# Side-chain recognition between a minibinder and a Marinoscillum protein

The target is putative immunity protein 63 from Marinoscillum, or possibly one domain of it: MTIEEVQNEMRRMAQLIGAKSDQLPTVCRLQGGGRPNINISDDGLLSYEAYERGLQVFCYTFTDLEELMYHTFQHVVPAMASAHAMEMDPSGQDFHKHFLIKKIELMSRIKPEWGQRVEDEYNQAPY

The starting design is a 77-residue minibinder: MLEEILRSMNEAEVEDFKIMLREFLKKKGVSSEKIEEAVRSFEKDWEEAKESGKKVEIENKSFMFFLLILYYAKLQQ

In silico complex, binder last:
């Protein structure tokens, strides 16, 4: 798995939902400051990670590009859905309804099964 | 009242709220250090609320925007 392959797939999916490059993680260009970065190890292990002040904030690992992309867009899409919900309901009265509908819609644009997966996770989340 | 709202949130809602909070504060010009401080404050409040009483179901989640405003205000103290 190469940097270019990951970037191309991520860019392709981002175009489907109108996400801009500054809304995406970097790829093998760790910047720190909490900015998510996708890393590719020498043996091809994929990670979604962030560092702040040299300390690891999180690190999730994947062997499958599709699962990495799902995780990536589970971070990108809620930010976009939040912005949309703020535009649709500045009073905040139906904010969460607009947010959830838009989140599912955007994930479905990437892959229909991802929209369903998001909805299922939301309905089945434990306390 | 805040505790009741927090007790109504499941883990998926909490994760979404943390993302919303980060984006909201970034748009307000808050540094990443203070953003993560606010997120940790919310996490602590949610954990404490879970221990304070029974889970409450709230059908209308209009409180989400209120929570964004609240945690922004707490940073400015």
């Amino acid at each position: 798995m190469t940097i270019e392959e990951v970037q191309n797939e991520m860019r392709r999916m981002a175009q489907l939902i109108g996400a801009k490059s500054d809304q995406l993680p970097t790829v093998c260009r760790l910047q720190g400051g909490g900015r998510p970065n996708i890393n590719i190890s020498d043996d091809g292990l994929l990670s979604y990670e962030a560092y702040e002040r040299g300390l690891q904030v999180f690190c999730y690992t994947f062997t499958d590009l599709e699962e990495l992309m799902y995780h990536t867009f589970q971070h990108v899409v809620p930010a976009m859905a939040s912005a949309h919900a703020m535009e649709m309901d500045p009073s905040g009265q139906d904010f969460h309804k607009h947010f959830l509908i838009k989140k599912i819609e955007l994930m479905s644009r990437i892959k229909p099964e991802w929209g369903q997966r998001v909805e299922d996770e939301y309905n089945q989340a434990p306390y | 009242m805040l505790e009741e709202i927090l007790r109504s949130m499941n883990e998926a809602e909490v994760e979404d709220f943390k993302i919303m909070l980060r984006e909201f504060l970034k748009k307000k010009g808050v540094s990443s250090e203070k953003i993560e401080e606010a997120v940790r404050s919310f996490e602590k409040d949610w954990e404490e609320a879970k221990e304070s009483g029974k889970k409450v179901e709230i059908e209308n989640k209009s409180f989400m925007f209120f929570l964004l405003i609240l945690y922004y205000a707490k940073l400015q103290q």

The site on the target is largely helical. Its helices present nonpolar and aromatic side chains, including Pro78, Ala79, Met86, Phe95, Phe99 and Tyr122, alongside His75, His96 and Lys103. The site also takes in a loop running from Pro90 to Asp94, the C-terminal tail, and strand residues such as Glu52 and Val57.

All structures here are modelled, and every effect on binding is a judgment computed from the predicted interface, not a measurement. Each variant is built on the current lead, the best design so far, and compared with it. The first lead is the starting design, which cannot be placed reliably on the target.

## 1. I19E and F65Y

Binder Ile19 in helix 2 becomes an acid, and Phe65 in helix 4 gains a hydroxyl. Neither original residue has dependable contacts at this stage. The pair is computed to be unfavorable and is set aside. The variant's placement is also uncertain. Both substitutions make nonpolar positions more polar, but their effects cannot be separated.

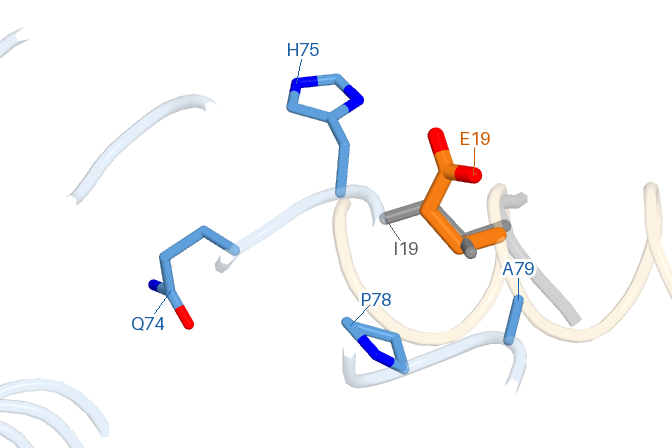
I19E near target Gln74, His75, Pro78 and Ala79, with the old side chain in gray, the new one in orange and target residues in blue. Here and below, any dashes link polar atoms that lie close in one sampled model; some don't hold up in repeat predictions, and the text doesn't count them.

## 2. F65A

Binder Phe65, whose partners are still undefined, is cut back to alanine. Predicted affinity falls, and the starting design stays. No reliable complex emerges, but this single substitution suggests that the ring supplies useful nonpolar bulk, either to the interface or to the binder's own fold.

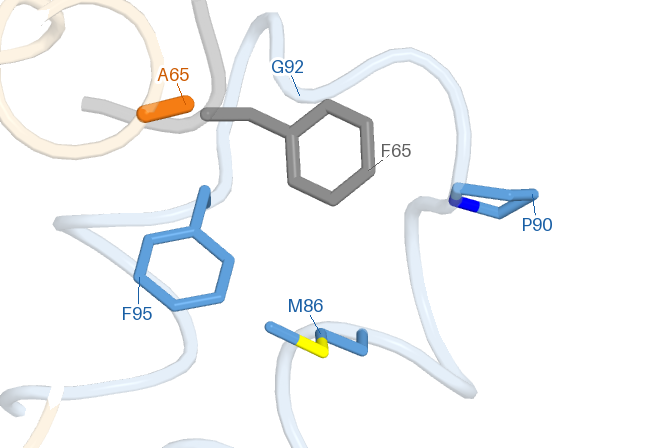
F65A with target Met86, Pro90, Gly92 and Phe95.

## 3. E23K and F65W

This variant reverses the charge of Glu23 in binder helix 2 and enlarges Phe65 to tryptophan. Neither has an established partner on the target. The combination is predicted to weaken binding and is dropped. With the docking still unresolved, the cost could lie in the charge, the larger ring or both.

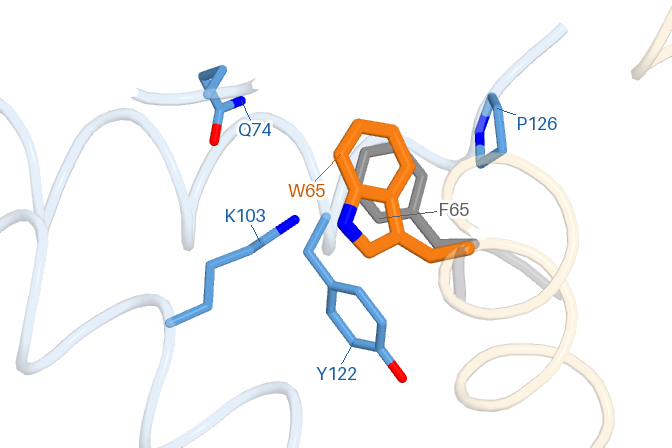
F65W with target Gln74, Lys103, Tyr122 and Pro126, the old binder laid onto the new pose.

## 4. N60Y

Asn60, a binder loop residue with no assignable contacts, becomes tyrosine. The substitution is predicted to be neutral and is not kept. The binder's position remains uncertain, so there is no sign that the added ring finds a partner.

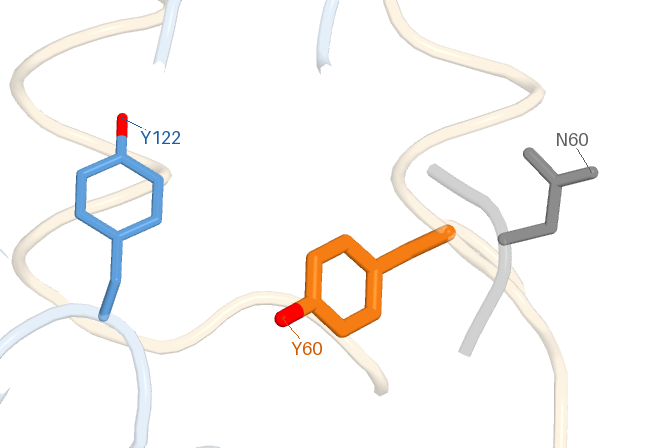
N60Y with target Tyr122, the old binder laid onto the new pose.

## 5. M20E

Glutamate replaces Met20 in binder helix 2, another residue whose contacts cannot yet be read. The modelled interaction gets weaker, so methionine stays. The variant has no trustworthy placement either. A plausible reason for the loss is that the position needs to be nonpolar, since shielding a carboxylate from water is costly.

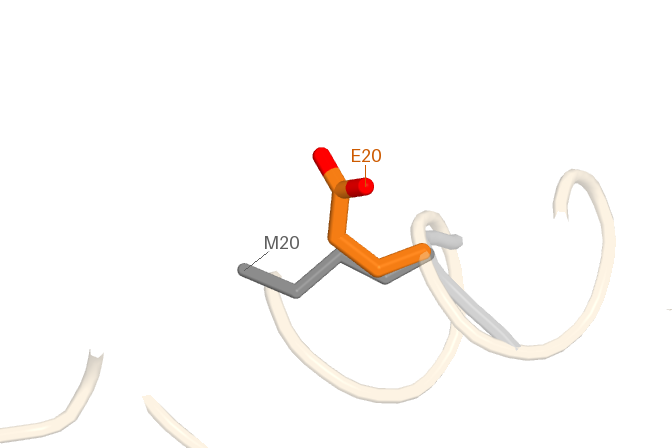
M20E, the old binder laid onto the new pose, with no target residue close enough to be drawn.

## 6. A12L and L68K

Binder Ala12 in helix 2 grows to leucine, while Leu68 in helix 4 becomes lysine. Their surroundings on the target are not established. The pair is predicted to be deleterious and is discarded. Crowding at position 12 and a misplaced charge at 68 are both conceivable, but no dependable structure distinguishes them.

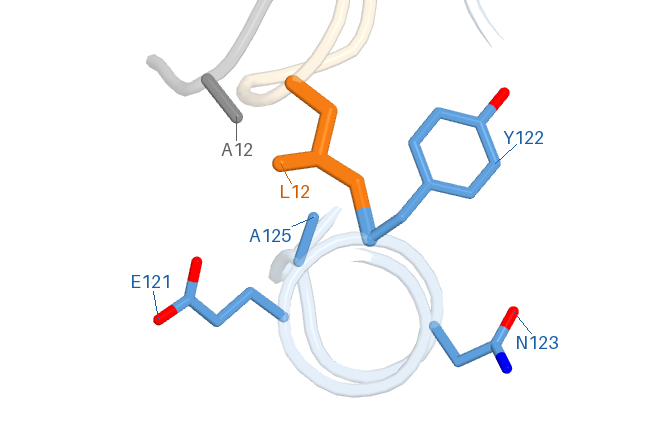
A12L with target Glu121, Tyr122, Asn123 and Ala125.

## 7. S62N

Ser62, in the binder loop just before helix 4, becomes asparagine. The serine has no known partner. Predicted affinity rises sharply, and this variant becomes the current lead.

The complex now has a well-defined arrangement, in which binder Asn62 hydrogen-bonds to the backbone of target Gln93. Loops often expose backbone groups that a helix would satisfy internally. Asparagine reaches farther than serine and offers both a donor and an acceptor, which may let it anchor the binder to this target loop.

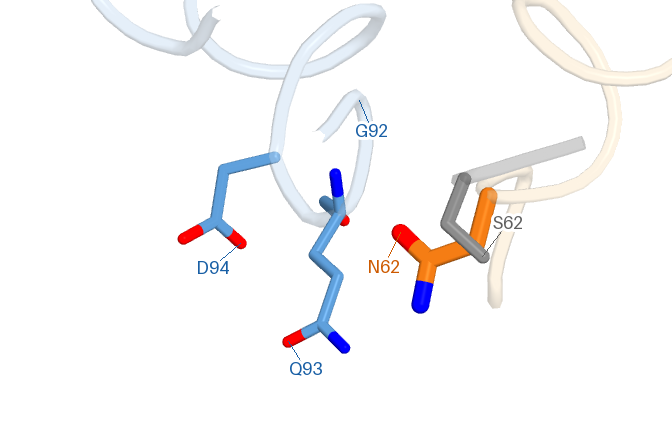
S62N with target Gly92, Gln93 and Asp94.

## 8. N10T

Threonine replaces binder Asn10, a loop residue that hydrogen-bonds to the backbone of target Tyr122 and rests against Ala125. Predicted affinity is essentially unchanged, and the S62N design remains the current lead.

Thr10 lies against target Pro126 instead, while binder Glu11 loses its packing there. Binder Asp16 gains a contact with target Pro78 and a hydrogen bond to Tyr122. The gains and losses may cancel, and the Asn10 hydrogen bond appears dispensable.

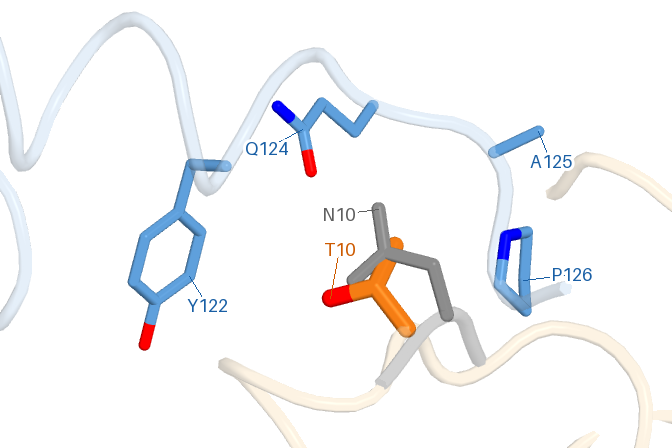
N10T with target Tyr122, Gln124, Ala125 and Pro126.

## 9. E13K

Binder Glu13, which leans on target Tyr122 from helix 2, is switched to lysine. The reversal is computed to be neutral and is not adopted.

Lys13 keeps the contact and adds a hydrogen bond to the Tyr122 backbone. Nearby contacts reshuffle, with binder Ala12 moving from target Tyr122 to Glu121. Since either charge is tolerated, the methylene chain common to both residues may matter more than the charged tip.

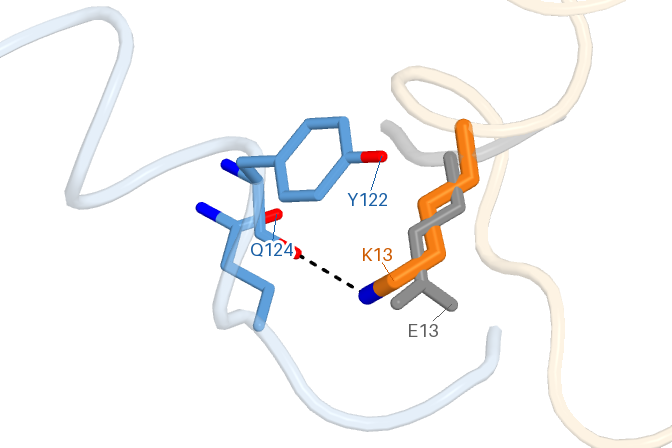
E13K with target Tyr122 and Gln124.

## 10. A12G

The methyl group of binder Ala12 sits against target Tyr122, and glycine removes it. The modelled interaction gets much weaker, so alanine is retained.

The binder can no longer be placed with confidence. Glycine both gives up a close nonpolar contact and makes a helix less stable, so it may loosen the start of helix 2 just where it meets the target.

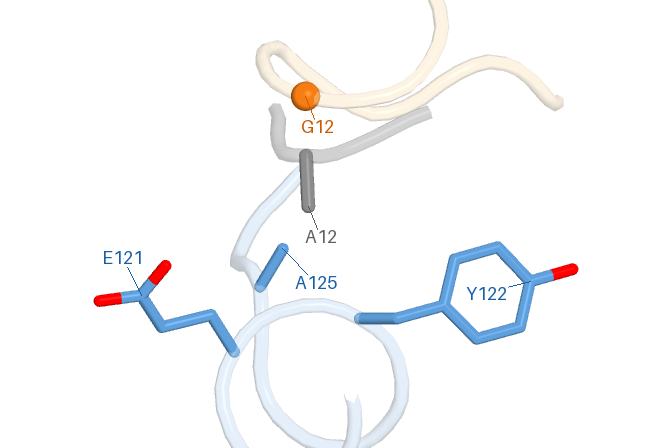
A12G with target Glu121, Tyr122 and Ala125.

## 11. F24A and N62Y

Binder Phe24 in helix 2, which touches target Met86, becomes alanine. Binder Asn62, bonded to the backbone of target Gln93, becomes tyrosine. Together they are computed to be strongly unfavorable, and the current lead stands.

The defined docking disappears. One substitution removes a ring from a nonpolar contact, and the other puts a bulky ring where a small amide meets the target loop. Either could account for the loss.

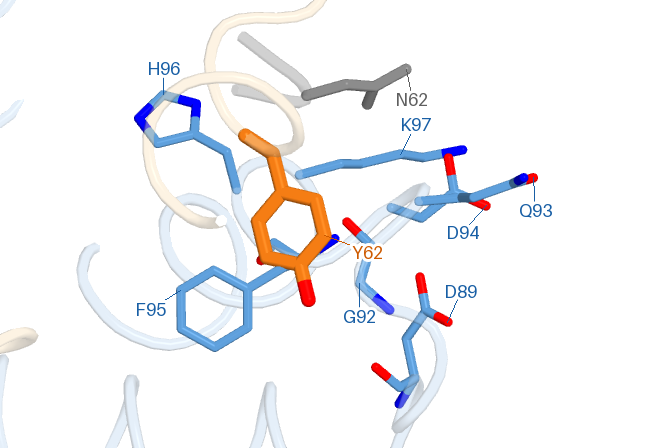
N62Y with the target segment from Gly92 to Lys97, the variant laid onto the earlier design's pose.

## 12. K50W

Lys50 in binder helix 3 lies against Tyr127, the target's C-terminal residue. Replacing it with tryptophan is predicted to weaken binding, and the substitution is dropped.

Trp50 finds no persistent partner. Binder Asn10 and Glu11 also lose packing against the target's tail, although Asp16 gains contacts with target Pro78 and Tyr122. A flexible lysine may follow a chain end more easily than a rigid indole can.

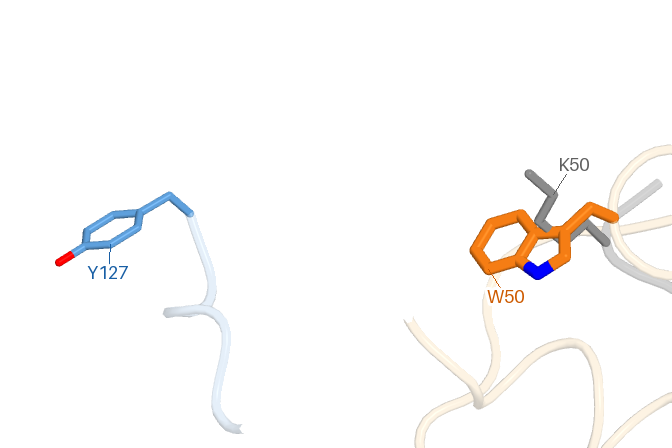
K50W with target Tyr127.

## 13. I19N and S32A

Binder Ile19, nestled against target His75, Pro78 and Ala79, becomes asparagine. Ser32 in binder helix 3, which hydrogen-bonds to target Glu52 and the Gly33 backbone, becomes alanine. Predicted affinity falls steeply, and neither substitution is kept.

No reliable arrangement survives. The variant puts an amide on a mostly nonpolar patch and strips a hydroxyl from a polar one. Ile19 has now been made polar in two unfavorable variants, but never alone, so its share is uncertain.

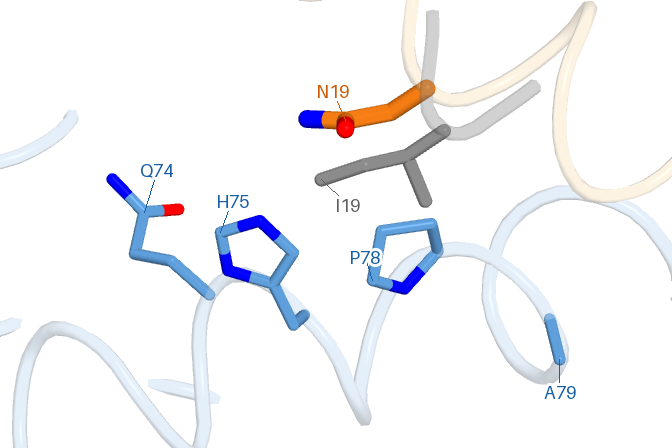
I19N with target Gln74, His75, Pro78 and Ala79.

## 14. F65G

In the current lead, binder Phe65 rests on target Gly92 and Phe95. Glycine removes the side chain entirely. This is predicted to be highly deleterious, and phenylalanine stays.

The placement again becomes uncertain. Target Gly92 has no side chain, so a flat ring can approach the loop closely while also meeting Phe95. Alanine was unfavorable here too, which suggests that losing the ring matters in addition to any helix destabilization by glycine.

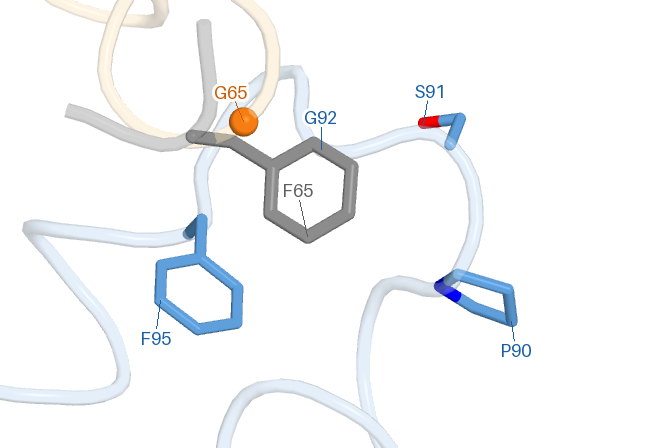
F65G with target Pro90, Ser91, Gly92 and Phe95.

## 15. E11D and E13D

Two glutamates in binder helix 2 are shortened to aspartate. Glu11 touches target Pro126 and shares a backbone-to-backbone hydrogen bond with it, while Glu13 contacts target Tyr122. The modelled interaction weakens greatly, and both glutamates are retained.

The complex loses its defined geometry even though charge is conserved. Aspartate has less reach and a lower helix propensity. That fits the tolerance of long, helix-friendly lysine at position 13, but neither substitution is tested alone.

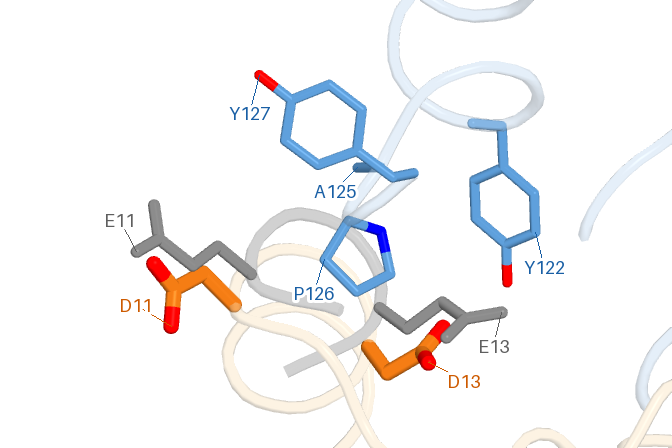
E11D and E13D with target Tyr122, Ala125, Pro126 and Tyr127.

## 16. N10T and M64F

Threonine again replaces binder Asn10, which engages the target's Tyr122 backbone and Ala125. In helix 4, binder Met64, which touches target His96, becomes phenylalanine. The pair is predicted to strengthen binding greatly, and both substitutions enter the current lead.

Phe64 keeps the His96 contact and also reaches target Phe95 and Phe99, while Thr10 only grazes the region from Glu121 to Pro126. Binder Asp16 gains the same Pro78 contact and Tyr122 hydrogen bond seen in variant 8. Because N10T alone was neutral on the same lead, the gain points to M64F. A broad, rigid ring probably fills this aromatic cluster better than a flexible methionine.

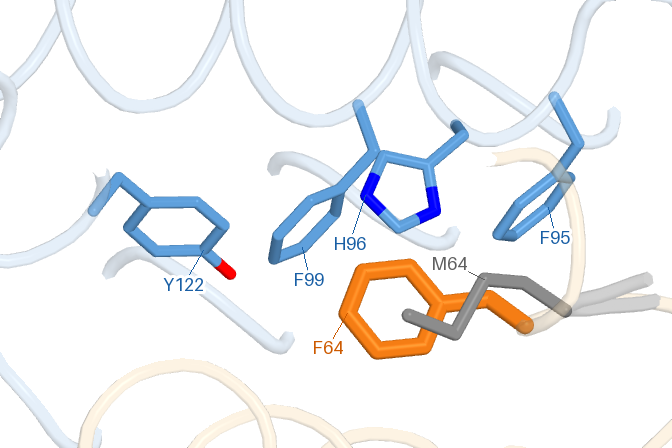
M64F with target Phe95, His96, Phe99 and Tyr122.

## 17. D16E

Asp16 in binder helix 2 forms a salt bridge with target Lys103, hydrogen-bonds to Tyr122 and fits against Pro78 and Phe99. Glutamate lengthens it by one methylene. Predicted affinity drops sharply, and aspartate is kept.

Glu16 preserves the salt bridge and the Pro78 and Phe99 contacts, but loses Tyr122. The binder shifts, so that its Ala12 and Glu13 also leave target Tyr122, and its Lys27 meets target Ala83. The longer side chain apparently cannot serve Lys103 and Tyr122 at once.

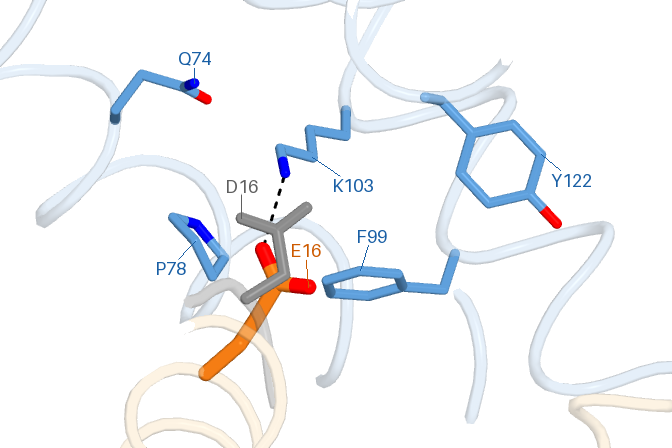
D16E with target Gln74, Pro78, Phe99, Lys103 and Tyr122.

## The resulting design

The best design overall is variant 16, which carries N10T, S62N and M64F: MLEEILRSMTEAEVEDFKIMLREFLKKKGVSSEKIEEAVRSFEKDWEEAKESGKKVEIENKNFFFFLLILYYAKLQQ

Its predicted binding is far stronger than that of the starting design, and its interface is modelled with confidence.

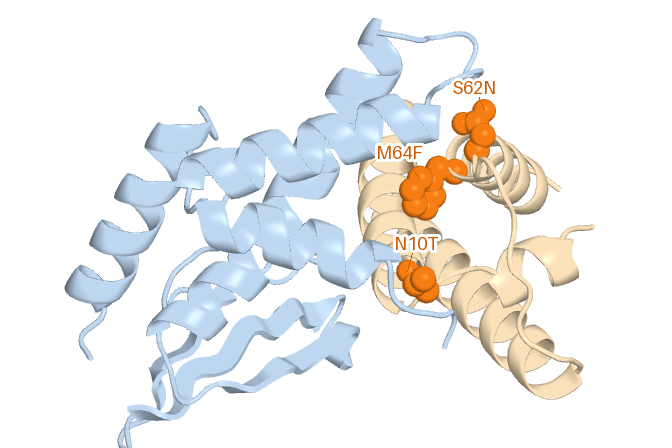
The whole final complex, with the target in pale blue, the binder in pale orange and the side chains that differ from the start as orange spheres.

## What this target wants from a binder

The predictions favor a nonpolar core built around target Phe95, His96 and Phe99. Binder Phe64 meets all three, Phe65 links Phe95 to Met86 and the neighboring loop, and Met20 lies against both target phenylalanines. Rings are favored at 64 and 65, and an acid at 20 is disfavored. Binder Ile19, Phe24 and Leu68 extend this surface, though they were changed only in pairs.

Two short polar side chains appear to set the geometry. In the final model, binder Asn62 hydrogen-bonds to the backbone of target Gly92, Gln93, Phe95 and His96. Binder Asp16 joins target Lys103 and Tyr122, where length matters even when charge is conserved. Beside it, the predictions favor alanine at binder position 12 and accept a long side chain of either charge at 13. Binder Ser32 and Glu33 add polar links to target Glu52 and Arg53, whose individual value is untested.

The computed results argue against glycine at binder positions 12 and 65, lengthening Asp16, shortening Glu11 and Glu13 together, and tryptophan at 50. The added aromatic bulk that is predicted to help lies against the target's own aromatic cluster.